The target is a GST N-terminal domain-containing protein from Gammaproteobacteria, and the sequence used here may be just one domain of it. The binder is a 113-residue nanobody.

Target sequence: MKLYFSKGACSLGVRILINELGLDVEYESVNLRSKTTEKGDNFLDINPKGAVPVLEITPEKRLTENVVILQYLADTHNAASLLPAVVKSLKEEQ

Starting nanobody: QVQLQESGGGLVQAGGSLRLSCAASGNISSIYSNGWYRQAPGKEREFVAAIYGPDYINYADSVKGRFTISRDNAKNTVYLQMNSLKPEDTAVYYCASRFETYWGQGTQVTVSS

Folding the sequences together gives this model.
């Protein structure tokens, strides 16, 4: 899996859950001003909304929105017990 | 606040079918995911099926090929079609919306052998 992120953007909850689950996730940074990735790709081709985080499950399947990504990871990794702390962290970022 | 109301549970013979409904009410202007979960007596709640965002669907391995989740946005309702039911599917079924913040009261499904 790959996570598109930007430094200083609100993605802490997703990254916390990834780390608690010990998931092997590739990270690719996005410059939100230029809408380009660190590899030089046009981020609007990845997410037309131009927002992070984006979880790429496969090259053909991408999830956007923090709360959607958190629910997917919790469901697929039996991690419902971690959601209260991660949700609290997400609300504090907002 | 969103209220969720499950319906469609009941007693059914093994191999039978049921369709569960989850009707949402109240202010739900930002629902991003809808899911079904179940809890059998003495067990922890487990994931059954969910729709993530507009069209990404996932199922627990134990129900793949037998259960189908769907959503009718016009009726603000989520469905779970359960076919080829087994005694191990016996549980209280809960629907949830938006990161488990909104839960229904549950509907009992009992599958007799």
């Amino acid at each position: 899996m790959k996570l598109y992120f930007s430094k200083g953007a609100c993605s802490l909850g997703v990254r916390i859950l990834i780390n608690e689950l010990g998931l092997d996730v590739e990270y690719e940074s996005v410059n939100l001003r230029s809408k380009t990735t660190e590899k030089g790709d046009n981020f609007l081709d990845i997410n037309p909304k131009g927002a992070v985080p984006v979880l790429e499950i496969t090259p053909e399947k991408r999830l956007t929105e923090n709360v959607v990504i958190l629910q997917y990871l919790a469901d697929t990794h039996n991690a419902a017990s971690l959601l209260p702390a991660v949700v609290k962290s997400l609300k504090e970022e907002q | 606040q969103v209220q969720l109301q499950e319906s469609g549970g009941g007693l059914v013979q093994a191999g039978g079918s049921l369709r569960l409904s989850c009707a949402a009410s109240g202010n739900i202007s930002s629902i991003y995911s809808n899911g079904w979960y179940r809890q059998a007596p003495g067990k922890e709640r487990e994931f059954v099926a969910a729709i993530y965002g507009p069209d990404y669907i996932n199922y627990a391995d134990s129900v793949k090929g037998r259960f189908t989740i769907s959503r009718d946005n016009a009726k603000n309702t989520v469905y779970l079609q359960m076919n080829s039911l087994k005694p191990e599917d016996t549980a209280v079924y809960y629907c949830a919306s938006r990161f488990e913040t909104y839960w229904g009261q549950g509907t009992q499904v009992t599958v007799s052998s």

The site is mostly helical, with a few strand and loop residues alongside. Target residues Gln71, Tyr72 and Asp75 lie in the middle, with Ile57, Lys61 and Leu63 on the strands and a nonpolar patch formed by Val67, Leu70, Leu83 and Val87. The starting nanobody meets it with Tyr37 and Phe47 from the framework, Tyr52 and Tyr56 from CDR2, and Phe99 and Glu100 from CDR3. Numbering runs sequentially along each chain, not by an antibody scheme.

All structures and effects described here come from computer predictions, not measurements. Each variant carries substitutions in the nanobody and is compared with the parent sequence, the best design up to that point.

## Methionine at 33, asparagine at 99

What does S33M + F99N do? Predicted binding stays about the same. In CDR1, Met33 rests against target Gln71, which Ser33 only grazed. In CDR3, Asn99 gives up the phenylalanine's contacts with target Leu70, Leu83 and Val87 for a hydrogen bond to the backbone of Val67.

Elsewhere, nanobody Asn58 gains a hydrogen bond to target Thr76, while Glu100 loses its backbone bond to target Gln71. The gains and losses may simply cancel, and the parent sequence stays.

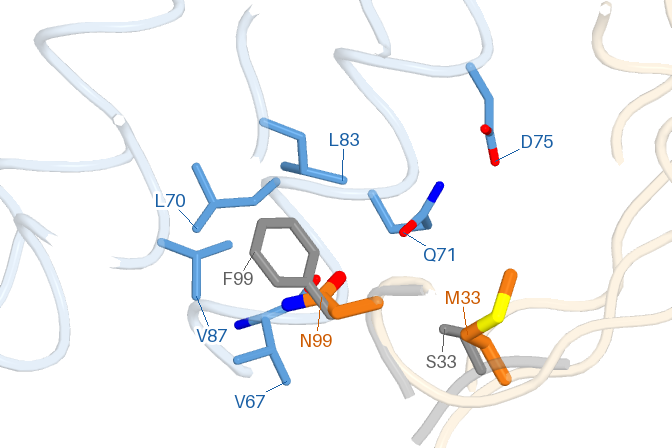
F99N and S33M near target Val67, Leu70, Gln71 and Leu83, with old side chains in gray, new ones in orange and target residues in blue. Throughout, dashed lines are the polar contacts of just the one model drawn; some don't hold up in repeat predictions, and the text doesn't count them.

## The CDR2 tyrosines

How does the nanobody fare with Y52T + Y56I? It is far less likely to bind, by the model, which can no longer place it with confidence. In the parent, Tyr52 lies against target Gln71, Tyr72 and Asp75 and hydrogen bonds to the aspartate. Tyr56 covers target Ile57, Lys61, Leu63 and Tyr72. Two short, branched side chains probably cannot fill that space, though their separate effects are unknown.

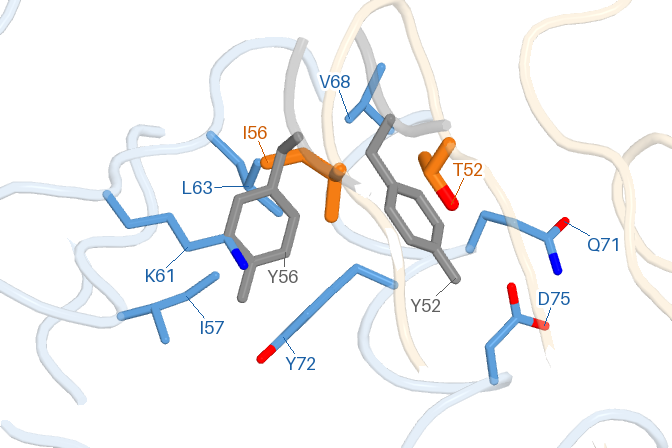
Y52T and Y56I beside target Lys61, Leu63, Gln71, Tyr72 and Asp75.

## Asparagine at 56, methionine at 99

What happens with Y56N + F99M? This pair is predicted to weaken binding sharply, and no reliable complex emerges. Methionine keeps nanobody position 99 nonpolar, whereas asparagine puts a small amide where a ring lay against target Ile57 and Leu63. That makes Asn56 the likelier problem, but it is not tested alone.

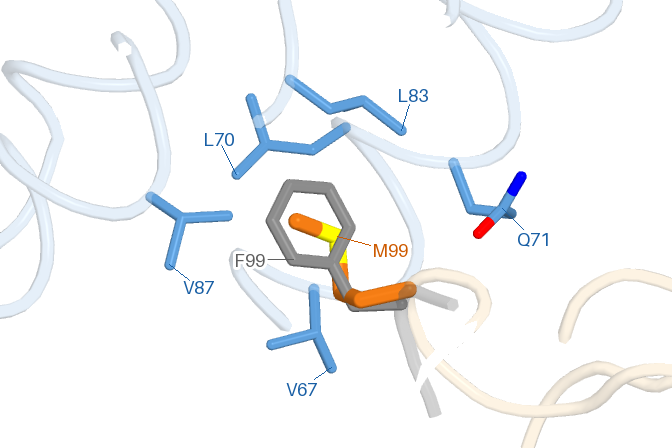
F99M with target Val67, Leu70, Leu83 and Val87.

## Neighbours in CDR1

What is the effect of Y32F + S33D? The variant underperforms in silico, and its position on the target is uncertain. The parent's Tyr32 only brushes target Val67 and Val68, and Ser33 is just as lightly engaged with Gln71, so lost contacts explain little. One possibility is that Asp33 brings an unwelcome negative charge toward a site that already has Glu65 and Asp75.

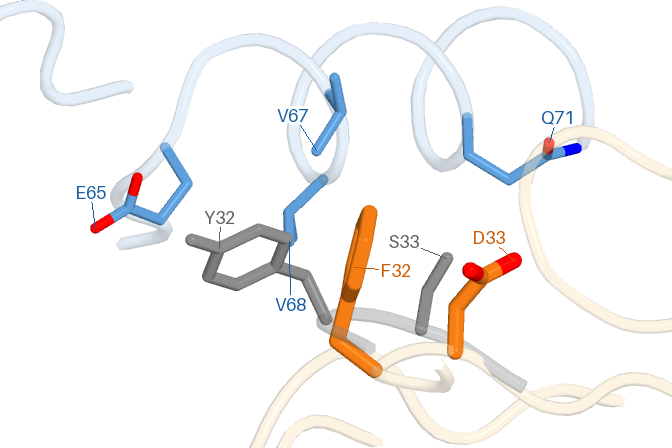
Y32F and S33D near target Glu65, Val67, Val68 and Gln71.

## Leucines at 56 and 99

How does Y56L + F99L compare? It is predicted to strengthen binding and becomes the new parent sequence. Leu56 lets go of target Ile57 but still meets Lys61, Leu63 and Tyr72, and nanobody Tyr52 now reaches Leu63 too.

Leu99 keeps target Leu70 and Val87, loses Leu83, and adds Val67 and Gln71, including a backbone hydrogen bond to the glutamine. Leucine is nonpolar but more compact than an aromatic ring, which may let the loops settle closer. The credit belongs to the pair.

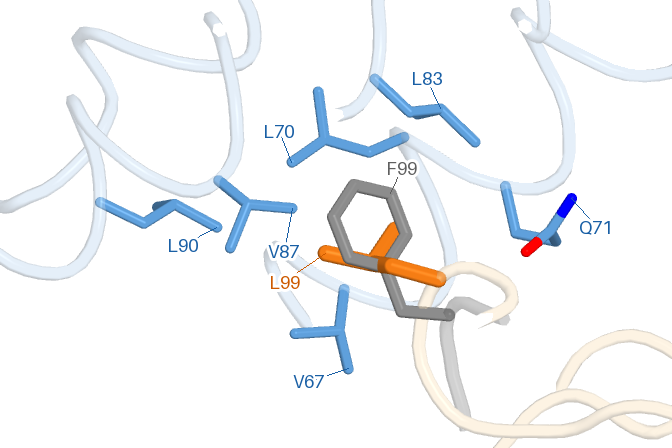
F99L among target Val67, Leu70, Gln71, Leu83 and Val87.

## Valine at 31, lysine at 52

What follows from I31V + Y52K? Predicted binding drops steeply, leaving no trustworthy arrangement of the two chains. Nanobody Ile31 has only glancing contact with target Glu65 and Val68, so trimming it seems minor. Lys52 could in principle pair with target Asp75, but a flexible, charged chain is probably a poor stand-in for a ring that also covers Leu63, Gln71 and Tyr72.

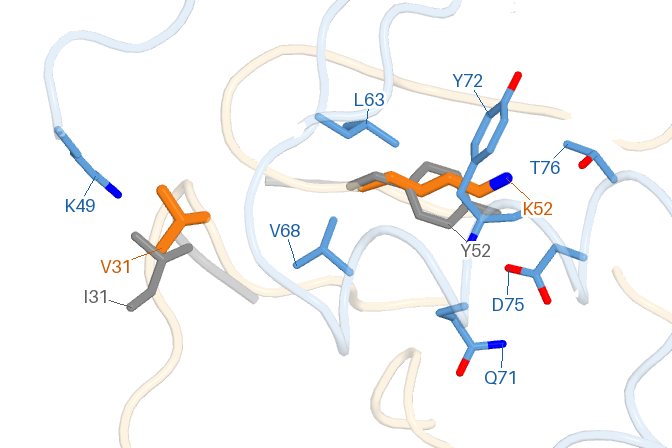
Y52K and I31V laid onto the earlier design's pose, near target Leu63, Val68, Tyr72 and Asp75.

## Lysine at 52, phenylalanine at 58

And how about Y52K + N58F? This variant also underperforms badly in silico and cannot be positioned confidently. The parent's Asn58 hardly meets target Thr76, so there is little to lose there, although phenylalanine could crowd it. With Y52K common to two large setbacks, suspicion falls on the missing tyrosine.

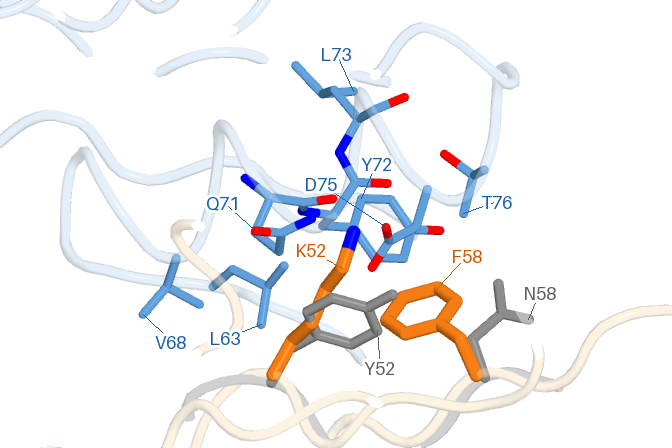
Y52K and N58F superimposed on the earlier design's pose, with target Gln71, Tyr72, Asp75 and Thr76.

## Substitutions in CDR1 and CDR3

Where does I31L + Y32T + E100L land? It is about level with the parent in silico and is not kept. Leu31 and Thr32 only skim target Val68, and the contact Tyr32 made with target Val67 is gone.

Leu100 removes a negative charge close to target Asp75 and adds contact with Ala80, while keeping Gln71 and Leu83. It holds on to the backbone hydrogen bond to Gln71 but loses the glutamate's side-chain bond. Relief from repulsion may be offset by those losses.

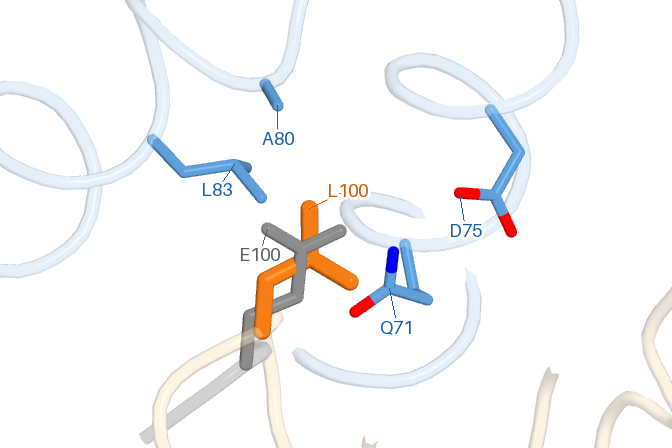
E100L beside target Gln71, Asp75, Ala80 and Leu83.

## Glutamine at 33, phenylalanine at 52

What does the model make of S33Q + Y52F? It finds the nanobody much less likely to bind and offers no dependable pose. Phe52 keeps the ring but lacks the hydroxyl that lets tyrosine bond to target Asp75, suggesting that the ring is not enough. However, Gln33 also adds bulk where the parent's serine now sits against target Gln71, so either could contribute.

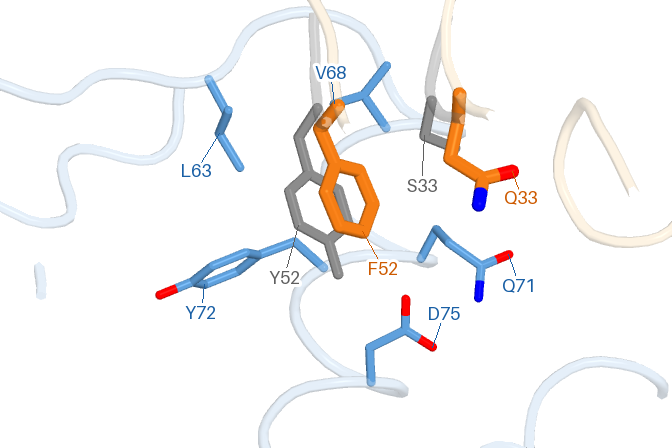
Y52F and S33Q next to target Val68, Gln71, Tyr72 and Asp75.

## Polar residues in CDR2 and CDR3

How does P54E + N58Q + L99S perform? Predicted binding is essentially unchanged, so the parent stays. Nanobody position 54 makes no lasting contact with either side chain. Gln58, longer than asparagine, reaches target Tyr72 and lies against Thr76.

Ser99 leaves target Leu70 and Val87 and loses the backbone bond to Gln71, but hydrogen bonds to the backbone of Val67. Nanobody Tyr32 also loses its hold on that valine. As with Asn99, a polar residue appears able to trade nonpolar contact for a hydrogen bond.

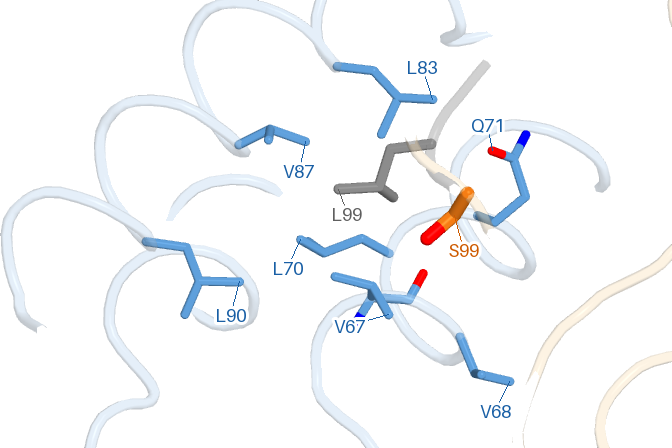
L99S near target Val67, Leu70, Gln71 and Val87.

## Arginine at 33, asparagine at 56

What comes of S33R + L56N? The model predicts much weaker binding and no well-defined complex. Arg33 puts a long, charged chain where serine meets target Gln71. Asn56 replaces the leucine lying against target Lys61, Leu63 and Tyr72. Both variants containing Asn56 fare badly, which fits a preference for nonpolar surface there without proving it.

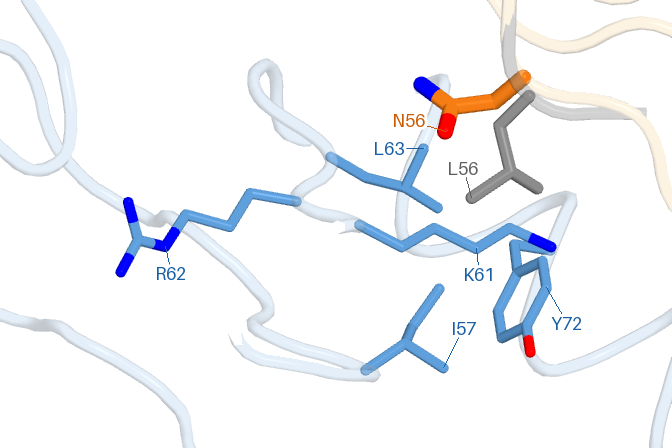
L56N with target Ile57, Lys61, Leu63 and Tyr72.

## Glycine at 33 with the original aromatics

What does S33G + L56Y + L99F give? It underperforms by a wide margin in silico, with no convincing placement on the target. This is the starting nanobody with only Ser33 changed, and that design did have a defined interface. Undoing the leucines presumably costs something, but the lost pose points to Gly33. Glycine has no side chain to offer target Gln71 and may also loosen CDR1.

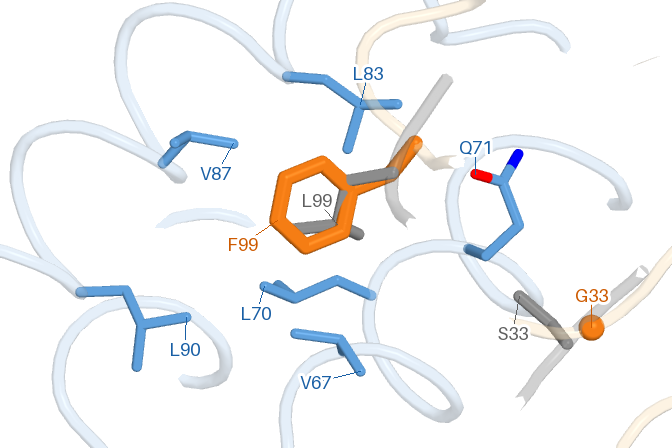
L99F and S33G near target Val67, Leu70, Gln71 and Val87.

## Glutamate at 52, serine at 58

What about Y52E + N58S? Binding is predicted to weaken greatly, and the pose is again unresolved. Glu52 removes the ring and would set a negative charge beside target Asp75, where tyrosine made a hydrogen bond. That seems more damaging than shortening nanobody Asn58, whose contact with target Thr76 is marginal.

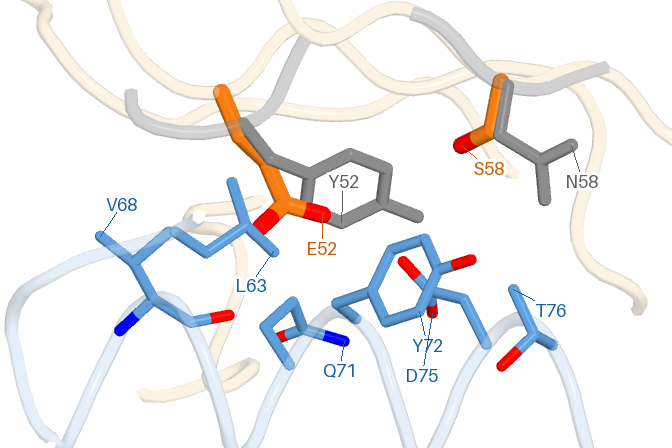
Y52E and N58S overlaid on the earlier design's pose, beside target Gln71, Tyr72, Asp75 and Thr76.

## Positions 58, 99 and 100

How does N58Q + L99S + E100H turn out? It outperforms the parent in silico, and all three substitutions are carried forward. Gln58 again meets target Tyr72 and Thr76. Ser99 hydrogen bonds to the backbone of target Val67, and the backbones of both Ser99 and nanobody Arg98 bond to target Gln71.

His100 gives up the glutamate's hydrogen bonds to Gln71 but lies against target Gln71, Ala80 and Leu83. It also replaces the like-charge encounter with Asp75 with a hydrogen bond. N58Q + L99S made no net difference alongside P54E, so histidine is a plausible source of the gain, although the two variants also differ at position 54.

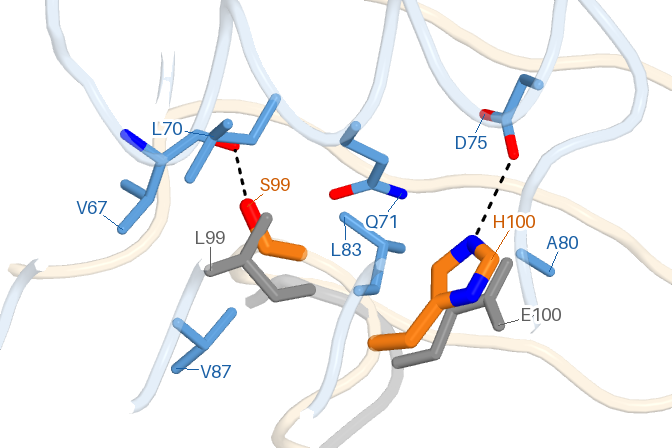
L99S and E100H with target Val67, Gln71, Asp75, Ala80 and Leu83.

## Positions 50, 52 and 99

What is the result of A50I + Y52F + S99D? The variant is far less likely to bind, by the model, and its orientation is left in doubt. Ile50 adds bulk where alanine just reaches target Asp75, and Phe52 cannot hydrogen bond to that aspartate. Asp99 is poorly suited to replace serine as a donor to the backbone of target Val67. Any of these could be responsible.

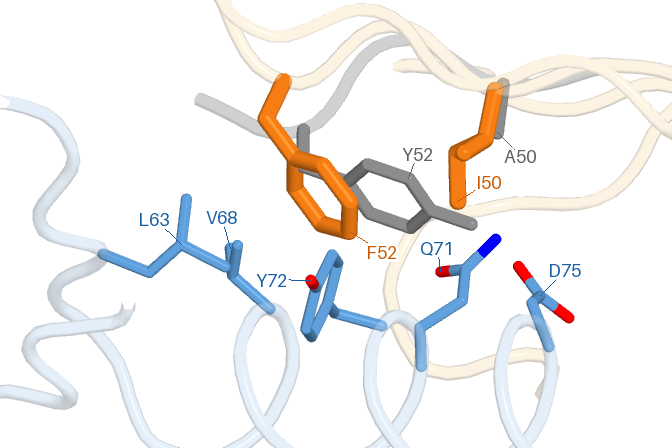
Y52F and A50I placed on the earlier design's pose, near target Leu63, Gln71, Tyr72 and Asp75.

## Asparagine at 33, isoleucine at 99

What changes with S33N + S99I? The pair is predicted to weaken binding substantially, though a pose remains. Asn33 touches target Val68 and Gln71 but lacks the hydrogen bond Ser33 now makes to Gln71. Ile99 fills the target patch of Val67, Leu70, Leu83 and Val87, yet loses the bonds to Val67 and Gln71. Nanobody Arg98 loses its bond to Gln71 as well.

Leucine served well at 99 earlier, so nonpolar character alone is an unlikely explanation. In this parent, the extra packing apparently cannot repay the lost hydrogen bonds.

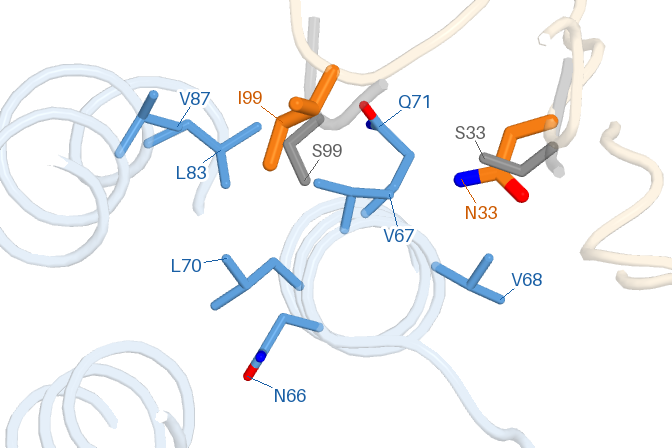
S99I and S33N among target Val67, Val68, Leu70, Gln71 and Leu83.

## Leucine at 32, histidine at 98

What does Y32L + R98H bring? It is predicted to strengthen binding, and both substitutions are kept. Leu32 retains the tyrosine's contact with target Glu65 and adds Val68, a natural nonpolar partner. His98 does what arginine did, resting on target Val67 and bonding to Gln71 through its backbone. The Val68 contact may help, but the contacts do not show what histidine contributes.

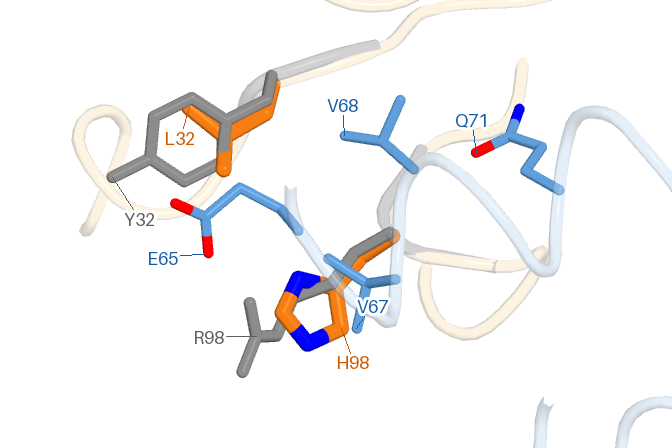
R98H and Y32L beside target Glu65, Val67, Val68 and Gln71.

## What this target wants

The best design overall carries Y32L + Y56L + N58Q + R98H + F99S + E100H. It far outperforms the starting nanobody in silico, and its interface is predicted with confidence.

Final nanobody: QVQLQESGGGLVQAGGSLRLSCAASGNISSILSNGWYRQAPGKEREFVAAIYGPDLIQYADSVKGRFTISRDNAKNTVYLQMNSLKPEDTAVYYCASHSHTYWGQGTQVTVSS

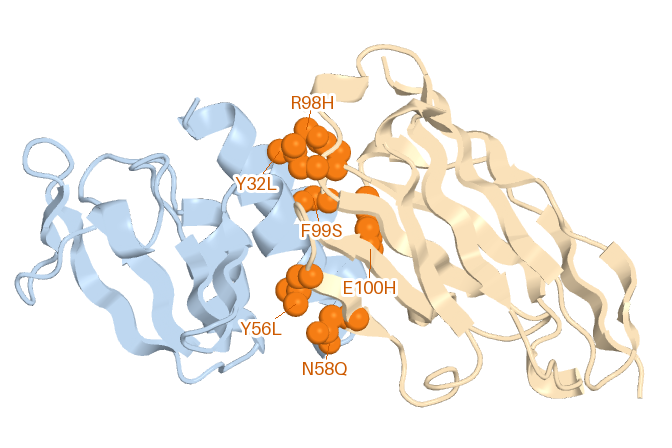
The whole final complex, with the target in pale blue, the nanobody in pale orange and side chains that differ from the start as orange spheres.

The predictions favor a binder built around target Gln71 and Asp75. Gln71 forms hydrogen bonds with nanobody Ser33 and Tyr37 and with the backbone at 96, 98 and 99. Asp75 bonds to Tyr37, Tyr52 and His100, with Phe47 packed against it. Tyrosine at nanobody position 52 is the clearest preference, since every variant replacing it loses its pose, though each also carries other substitutions.

Around that core, the model favors compact nonpolar side chains, with leucine at 32 against target Val68 and at 56 against target Leu63 and Tyr72. Glutamine at 58 has the reach for target Tyr72 and Thr76. Position 99 accepts nonpolar or neutral polar residues depending on its neighbours, with serine favored between histidines at 98 and 100.

The predictions argue against acidic side chains facing target Asp75, asparagine at nanobody position 56 and glycine at 33. Serine is the safest choice at 33, although methionine is tolerated in one variant. Above all, they discourage adding nonpolar contact at the expense of the hydrogen bonds to target Gln71.